Editing an antibody Fv against an archaeal MIP18 family-like protein

Our target is a MIP18 family-like domain-containing protein from Archaea.

Here is its sequence: MTTLEDEVFSRLRSIRDPVSGAPAIPLLLTVNVQDLGDGLVRIVISPRDPYSPTLLSYAEAVKSVALKVAGVKKILIECRNHVMADLINMRLNQGP

Here is the starting Fv, with each chain numbered sequentially: VH: EVKLQESGPGLVAPSQSLSITCTVSGFSLTSYFVNWVRQPPGKGLEWLGMISKDGNSNYNSALKSRLSISKDNSKSQVFLKMNSLQTDDTARYYCARVESKGGLPLMPYWGQGTSVTVSS VL: DIELTQSPASLAVSLGQRATISCRASKSLLLFGNYYLFWYQQKPGQPPKLLIYLASNRESGVPDRFWGSGSGTDFTLNIHPVEEEDAATYYCQHTYSSPLTFGAGTKLEIK

Modelled complex:
Amino acid sequence: MTTLEDEVFSRLRSIRDPVSGAPAIPLLLTVNVQDLGDGLVRIVISPRDPYSPTLLSYAEAVKSVALKVAGVKKILIECRNHVMADLINMRLNQGP
Amino acid sequence: EVKLQESGPGLVAPSQSLSITCTVSGFSLTSYFVNWVRQPPGKGLEWLGMISKDGNSNYNSALKSRLSISKDNSKSQVFLKMNSLQTDDTARYYCARVESKGGLPLMPYWGQGTSVTVSS
Amino acid sequence: DIELTQSPASLAVSLGQRATISCRASKSLLLFGNYYLFWYQQKPGQPPKLLIYLASNRESGVPDRFWGSGSGTDFTLNIHPVEEEDAATYYCQHTYSSPLTFGAGTKLEIK
Repeated sequence: MTTLEDEVFSRLRSIRDPVSGAPAIPLLLTVNVQDLGDGLVRIVISPRDPYSPTLLSYAEAVKSVALKVAGVKKILIECRNHVMADLINMRLNQGP
Repeated sequence: EVKLQESGPGLVAPSQSLSITCTVSGFSLTSYFVNWVRQPPGKGLEWLGMISKDGNSNYNSALKSRLSISKDNSKSQVFLKMNSLQTDDTARYYCARVESKGGLPLMPYWGQGTSVTVSS
Repeated sequence: DIELTQSPASLAVSLGQRATISCRASKSLLLFGNYYLFWYQQKPGQPPKLLIYLASNRESGVPDRFWGSGSGTDFTLNIHPVEEEDAATYYCQHTYSSPLTFGAGTKLEIK
């Protein structure tokens, strides 16, 4: 039996480091996926590099990929363990 | 009244381990990242690694096989451990608080540093 | 790893004159519209003191005779007029990504 959390996590493994071609998860970042019900999914992202210059780009990719999973209607996304997390999270909440 | 103070062994023999404690006051380790930096005598500064407010550590890749950074939030202490010391590990070791001023990673607060000499 | 190349390694400047210190990064330090380049002053027996953040902003309490400029990969720290208390070693540093790296330092002497 596959949960929505498992399906989202499995789909996120398709995100690649463009330099190495390896999966970005868990090599560059870790994620925690929580199904909050009614199509609402929370994803918490923690980068391996707390100074990562690319965290925002990966977080945007995570949001985009997760929204394509059947049963997902809305994503709540939060980056942690980054020295600029507040700035990054503010930018993630701009726009649709 | 933000303060950081390093304490360490002073003199260490080659091949032994180094343990340094950074004791902080005036802020909580659950709210700030802490960097470790060293400076060999008469030379420049080298970043060693850091610990996040959530306790996740990140290391300079050149040294990561020998480094461990941890903390005890309740004691307001950050710990640096380095194994397999060589004479070129002789340096002054600093801890520094990472600020989140408007989301910017500043280091305006440093400890005085502790001198470590690796000598037989 | 991002290398920061400082020049000159040392300089001697007369009181009241301008000191100019260069830092060149091995790649652009641009992120979110800012350059993540910092300048520190270090006097003997003291920890480094933050002077300039994001290439051109003075830290609180730093006199306006210190100013930073630059873009992309090329940055400068200027001190004008130079005063006796400015005798120190100056380092550039970046926070663009791990590992954080410092320039090798520039020693300023007052002649």

Every structure and binding effect we discuss is a computed prediction, and none has been measured.

We begin with VH S52Y, in CDR-H2, where the serine makes a hydrogen bond to target Asn81. The edit is predicted to stabilize the complex, so this mutant becomes the incumbent, the best design so far and the one we build on. The tyrosine lies against target Pro50 and Asn81, although both the serine's hydrogen bond and one from VH Asn56 to Asn81 are gone. Aromatic rings pair well with proline, and that added surface probably outweighs the lost bonds.

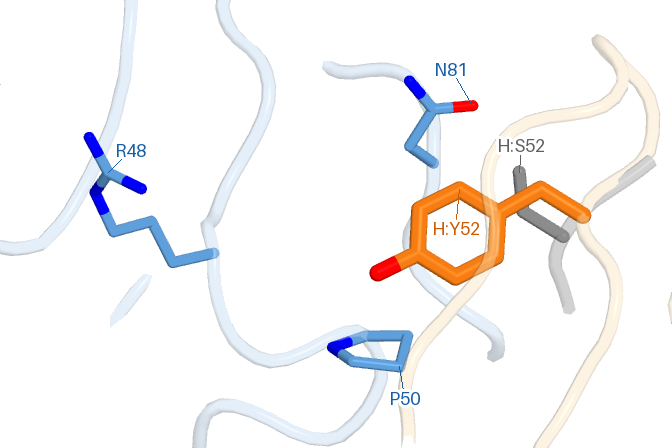
VH S52Y is shown with target Arg48, Pro50 and Asn81, with the old side chain in gray, the new one in orange and the target's residues in blue. Throughout, dashed lines are the polar contacts of just the one model drawn; the text goes by what most predictions agree on, which may be fewer bonds.

Next comes VH F33V + VL Y96S. VH Phe33, in CDR-H1, covers the target loop of Asn81, His82 and Val83, while VL Tyr96, in CDR-L3, rests on target Pro53. Predicted binding is sharply reduced, and we keep the incumbent. The mutant has no reliable placement on the target, so we cannot read its contacts. Shrinking both aromatics plausibly removes important packing, but we cannot say which loss matters more.

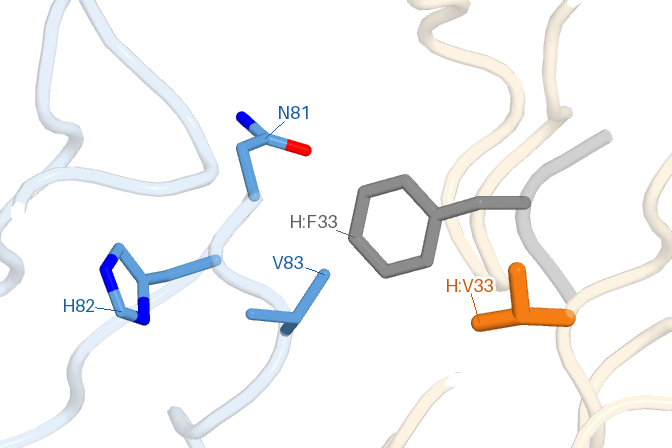
VH F33V is shown with target Asn81, His82 and Val83.

Now consider VH N35K + VL F32Y. VH Asn35 hydrogen-bonds to target Tyr51, and VL Phe32, in CDR-L1, touches target Leu56, Met84, Leu87 and Arg91. The pair is predicted to destabilize the complex severely, and neither edit is kept. Here too the bound structure is uncertain. A long, charged lysine may fit poorly beside Tyr51, or the new hydroxyl may be unwelcome on a largely nonpolar patch.

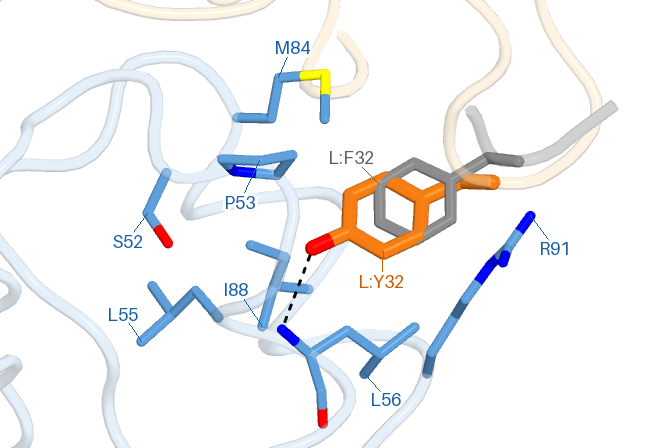
VL F32Y is shown among target residues including Pro53, Leu56, Met84 and Arg91.

In VL L31V + T95S, we change a CDR-L1 leucine that touches target Pro53 and a CDR-L3 threonine that touches target Tyr51. The modelled interface improves, and both edits join VH Tyr52 in the incumbent. Each smaller residue keeps its predecessor's partner, while nearby VL Phe32 gives up target Leu87 and Arg91. Perhaps less bulk lets the target's Tyr51 loop settle more comfortably, but the contacts offer no clear explanation, and neither edit can take the credit alone.

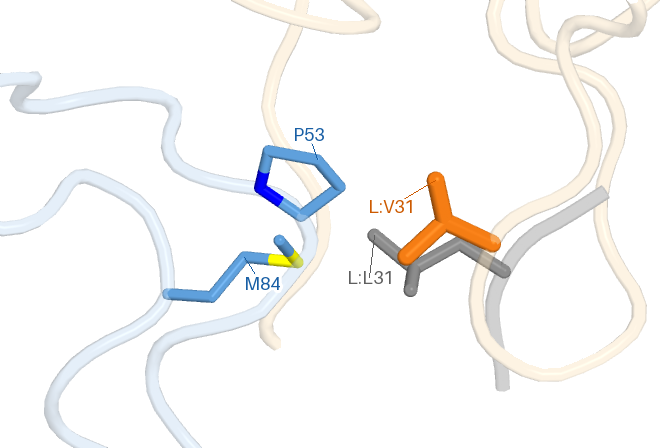
VL L31V is shown with target Pro53 and Met84.

What about VH N35Y? It puts an aromatic ring in place of the asparagine that bonds to target Tyr51. The modelled interface deteriorates badly, so the asparagine stays. The new tyrosine only grazes Tyr51, and the hydrogen bond disappears. VH Pro105 also loses contact with Tyr51, and VH Asn58 loses its bond to the backbone of target Arg48. That spreading damage suggests the ring is too large for the site and displaces the target loop.

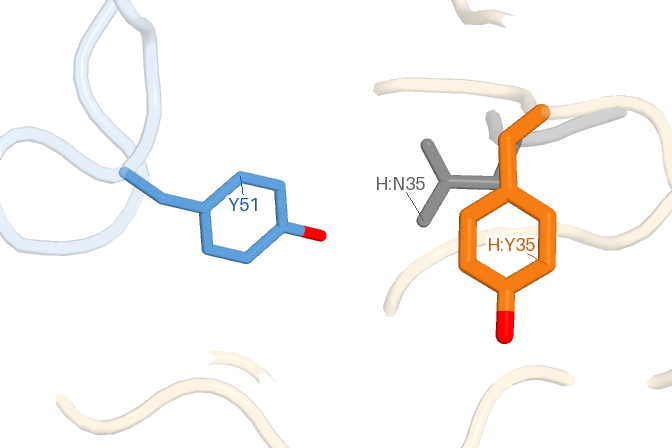
VH N35Y is shown with target Tyr51.

The next mutant is VH D54W + VL S95I. VH Asp54, in CDR-H2, sits just within reach of target Asn81, and VL Ser95 lies against target Tyr51. Predicted binding is greatly reduced, and the incumbent stands. No dependable bound structure emerges. Both edits add hydrophobic bulk, so crowding near either target residue is a reasonable guess.

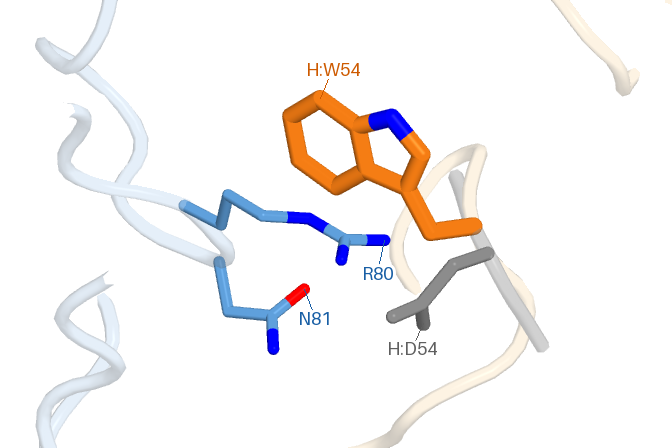
VH D54W, laid onto the earlier design's pose, is shown with target Arg80 and Asn81.

With VH Y52N + VL Y96F we edit two tyrosines, the first touching target Pro50 and Asn81, the second target Pro53. This mutant is predicted to destabilize the complex strongly, and both tyrosines are retained. VH Asn52 contacts Asn81 and hydrogen-bonds to it, but no longer reaches Pro50, whereas VL Phe96 still meets Pro53. Losing the ring on Pro50 seems the likelier cause, in line with our first mutant, though the missing hydroxyl at VL position 96 may contribute.

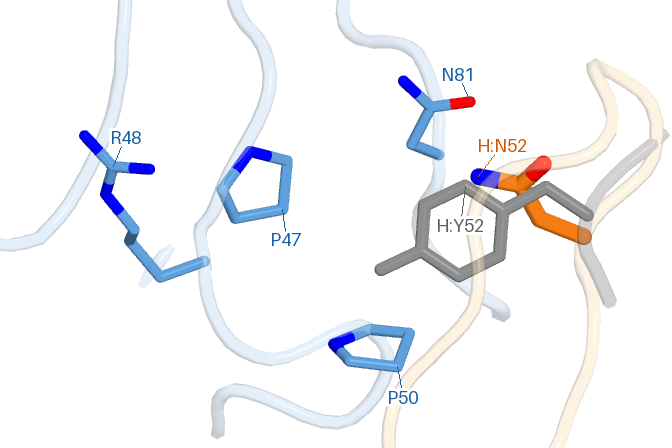
VH Y52N is shown with target Pro47, Arg48, Pro50 and Asn81.

Now take VH F33R + G103A. The phenylalanine spans target Asn81, His82 and Val83, and the glycine, in CDR-H3, brushes target Val83, Met84 and Leu87. We see a large reduction in predicted binding and set the pair aside. The pose is too uncertain to interpret. A flexible, charged arginine may be a poor substitute for the ring, or CDR-H3 may need the compactness and backbone freedom of glycine.

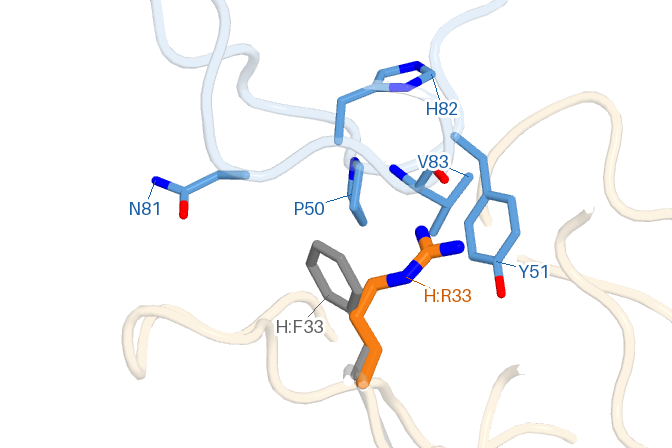
VH F33R, laid onto the earlier design's pose, is shown with target Pro50, Tyr51, Asn81, His82 and Val83.

VH N58F changes a CDR-H2 asparagine that bonds to the backbone of target Arg48 and touches Pro50. Predicted binding is essentially unchanged, and the incumbent remains. The phenylalanine cannot make that hydrogen bond, but it lies along target Asp49 and Pro50. This looks like an even exchange of a polar contact for ring packing.

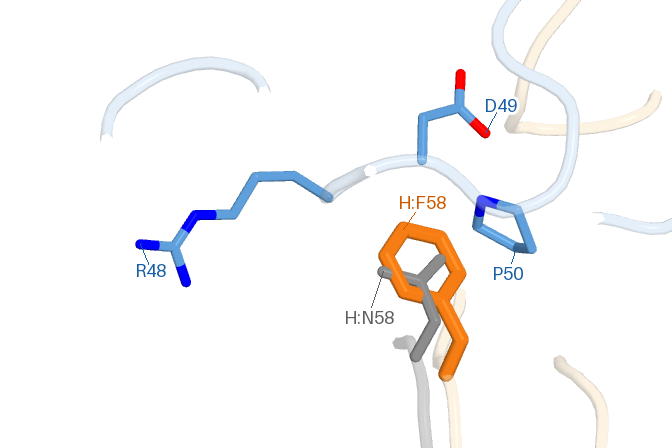
VH N58F is shown with target Arg48, Asp49 and Pro50.

VH D54E + N58F repeats that replacement beside target Arg48 and Pro50, and also lengthens the aspartate that hardly reaches target Asn81. Predicted binding is improved, and both edits enter the incumbent. VH Phe58 rests on Pro50, while VH Glu54 lies against Asn81 and hydrogen-bonds to its backbone. Around them, VH Asn56 recovers its bond to Asn81, and VH Lys53 forms a salt bridge with Asp86 on a target helix.

Since N58F alone made little difference, the glutamate appears to supply the gain, at least in the presence of VH Phe58. Its extra methylene probably provides the reach that helps seat CDR-H2 against the target.

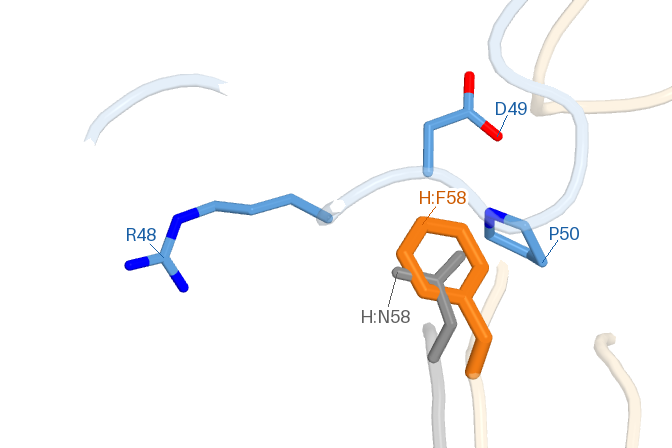
VH N58F, one edit of this pair, is shown with target Arg48, Asp49 and Pro50.

We turn to VL F32L, where the incumbent's ring touches target Leu56 and Met84. The modelled interface fares about the same, and we keep the phenylalanine. Leucine holds on to Leu56 but loses Met84. A smaller hydrophobe seems sufficient here, perhaps because VL Tyr36 and VH Pro105 also cover that methionine.

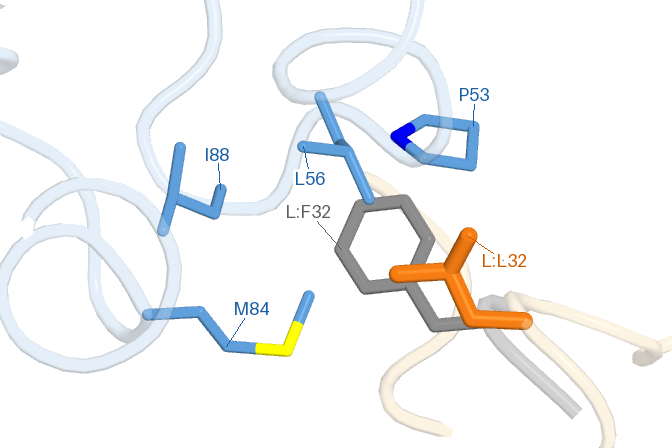
VL F32L is shown with target Pro53, Leu56, Met84 and Ile88.

Next is VH L104Y + VL Y36L. VH Leu104, in CDR-H3, has only glancing contact with target Met84 and Leu87, and VL Tyr36, in CDR-L1, sits against Met84. The predicted stability of the complex hardly moves, so neither edit is adopted. VH Tyr104 now presses on Met84 and Leu87, while VL Leu36 has no lasting contact with the target. VL Val31 picks up Met84 and VL Phe32 regains target Leu87 and Arg91, but VH Phe33 loses target Asn81 and the VH Lys53 salt bridge breaks. Gains on one side seem to cancel losses on the other.

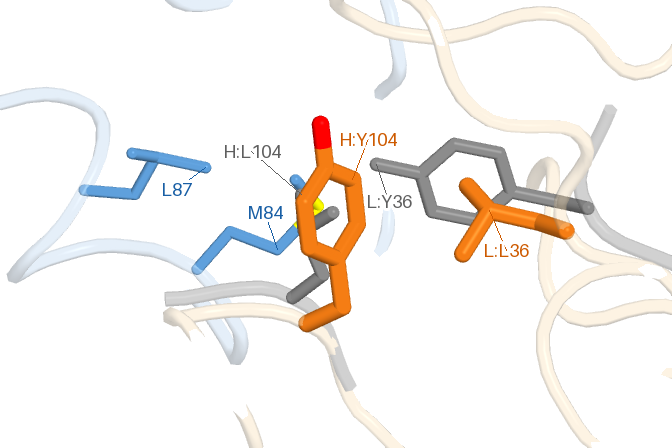
VH L104Y + VL Y36L is shown with target Met84 and Leu87.

In VH S100N + VL F32L, the CDR-H3 serine has no regular partner on the target, and the phenylalanine touches target Leu56 and Met84. Predicted binding stays about level, and the incumbent is retained. VH Asn100 just brushes target Asp86, and VL Leu32 again keeps only Leu56. The asparagine's contact is probably too marginal to matter.

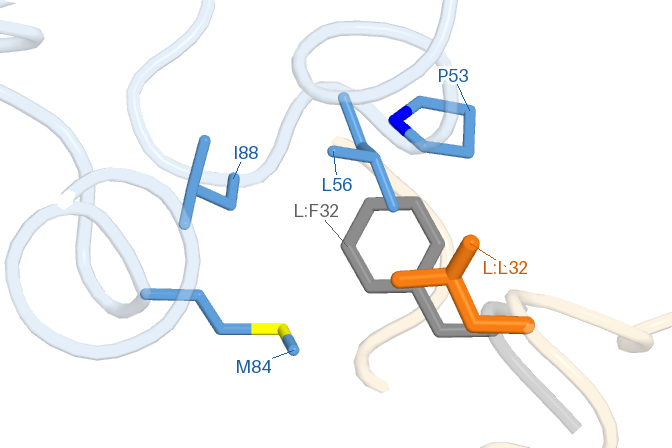
VL F32L, one edit of this pair, is shown with target Pro53, Leu56, Met84 and Ile88.

VH N35S puts a shorter polar residue where asparagine hydrogen-bonds to target Tyr51. The edit is predicted to destabilize the complex, and it is dropped. Serine makes only faint contact with Tyr51, without the bond. Together with the larger loss for tyrosine, this suggests that the site needs a polar group at just the distance asparagine provides.

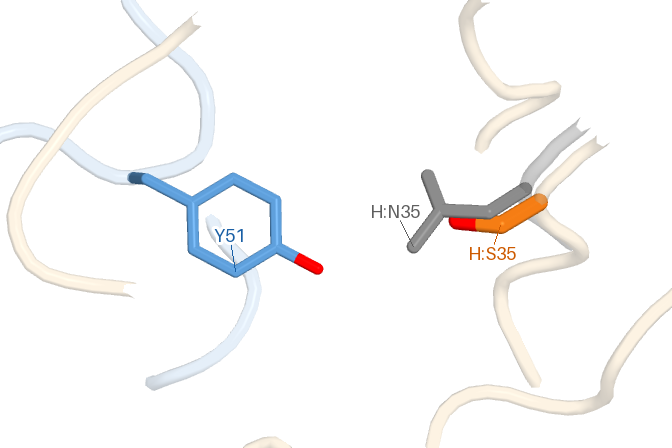
VH N35S is shown with target Tyr51.

Now we see VH L104Y alone, replacing the leucine that skims target Met84 and Leu87. The modelled interface neither improves nor deteriorates appreciably, so the leucine stays. Tyrosine makes fuller contact with both residues. Why that brings no benefit is unclear, though the cost of confining a larger, more polar side chain may offset the packing.

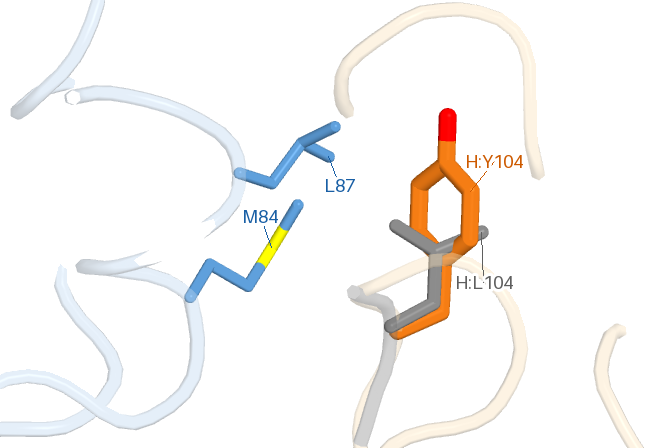
VH L104Y is shown with target Met84 and Leu87.

VH L104Y + VL F32L combines edits at the leucine near target Met84 and Leu87 and the phenylalanine on target Leu56 and Met84. Predicted binding is practically unchanged, and the incumbent holds. VH Tyr104 touches Leu87 and VL Leu32 touches Leu56, with neither settling on Met84. This patch apparently accepts several arrangements of hydrophobic side chains about equally well.

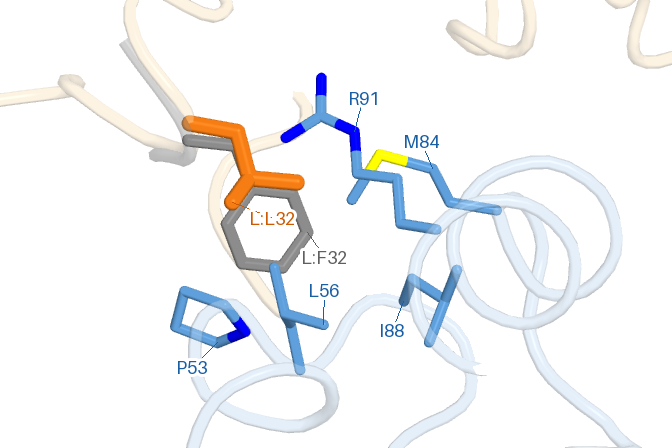
VL F32L is shown with target Pro53, Leu56, Met84, Ile88 and Arg91.

Consider VH F33I + M50Y. The phenylalanine covers target Asn81, His82 and Val83, and the methionine, in CDR-H2, lies against target Pro50 and Tyr51. The pair is predicted to destabilize the complex greatly, and we discard it. There is no trustworthy pose to inspect. Branched isoleucine may fail to replace the flat ring, or a rigid tyrosine may not fit where methionine can bend.

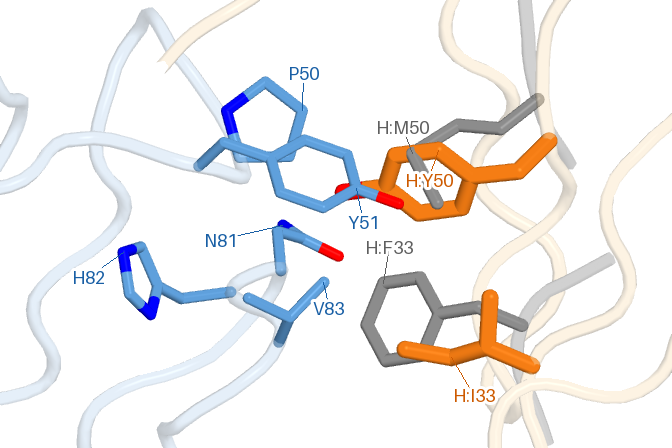
VH F33I + M50Y is shown with target Pro50, Tyr51, Asn81, His82 and Val83.

The best design overall therefore carries VH S52Y + D54E + N58F and VL L31V + T95S. Its predicted binding is greatly improved over the start, and its interface is modelled with confidence.

Here is its sequence: VH: EVKLQESGPGLVAPSQSLSITCTVSGFSLTSYFVNWVRQPPGKGLEWLGMIYKEGNSFYNSALKSRLSISKDNSKSQVFLKMNSLQTDDTARYYCARVESKGGLPLMPYWGQGTSVTVSS VL: DIELTQSPASLAVSLGQRATISCRASKSLLVFGNYYLFWYQQKPGQPPKLLIYLASNRESGVPDRFWGSGSGTDFTLNIHPVEEEDAATYYCQHSYSSPLTFGAGTKLEIK

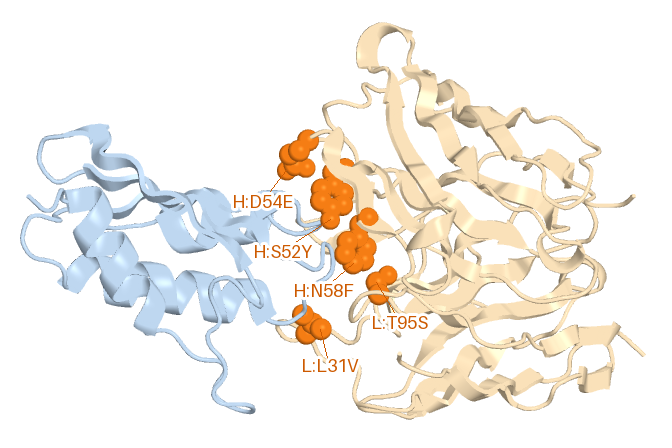
The whole final complex is shown with the target in pale blue, the binder in pale orange and the side chains that differ from the start as orange spheres.

So what does this target want from a binder? The predictions favor a close fit to two target loops, Arg48 to Pro53 and Asn81 to Met84. On the first, they favor an aromatic ring at VH position 52 against Pro50, and asparagine at VH position 35 bonded to Tyr51. The compact pair of VL Val31 and Ser95 suits target Pro53 and Tyr51. VL Ser98 hydrogen-bonds to target Asp49, though no edit tests its importance.

On the second loop, they favor VH Glu54 reaching the backbone of Asn81, an edit kept together with VH Phe58 and accompanied by a salt bridge from VH Lys53 to target Asp86. They also favor keeping VH Phe33, VH Met50 and VL Tyr96, with the caution that these were only ever changed alongside another residue.

The changes to avoid, by these predictions, are resizing VH Asn35, stripping rings from the central contacts, and adding hydrophobic bulk at VH position 54 and VL position 95 together. Near target Leu56, Met84 and Leu87 there is more freedom: VL position 32 and VH position 104 each accept leucine or an aromatic residue, but extra packing there brings no clear gain in predicted binding.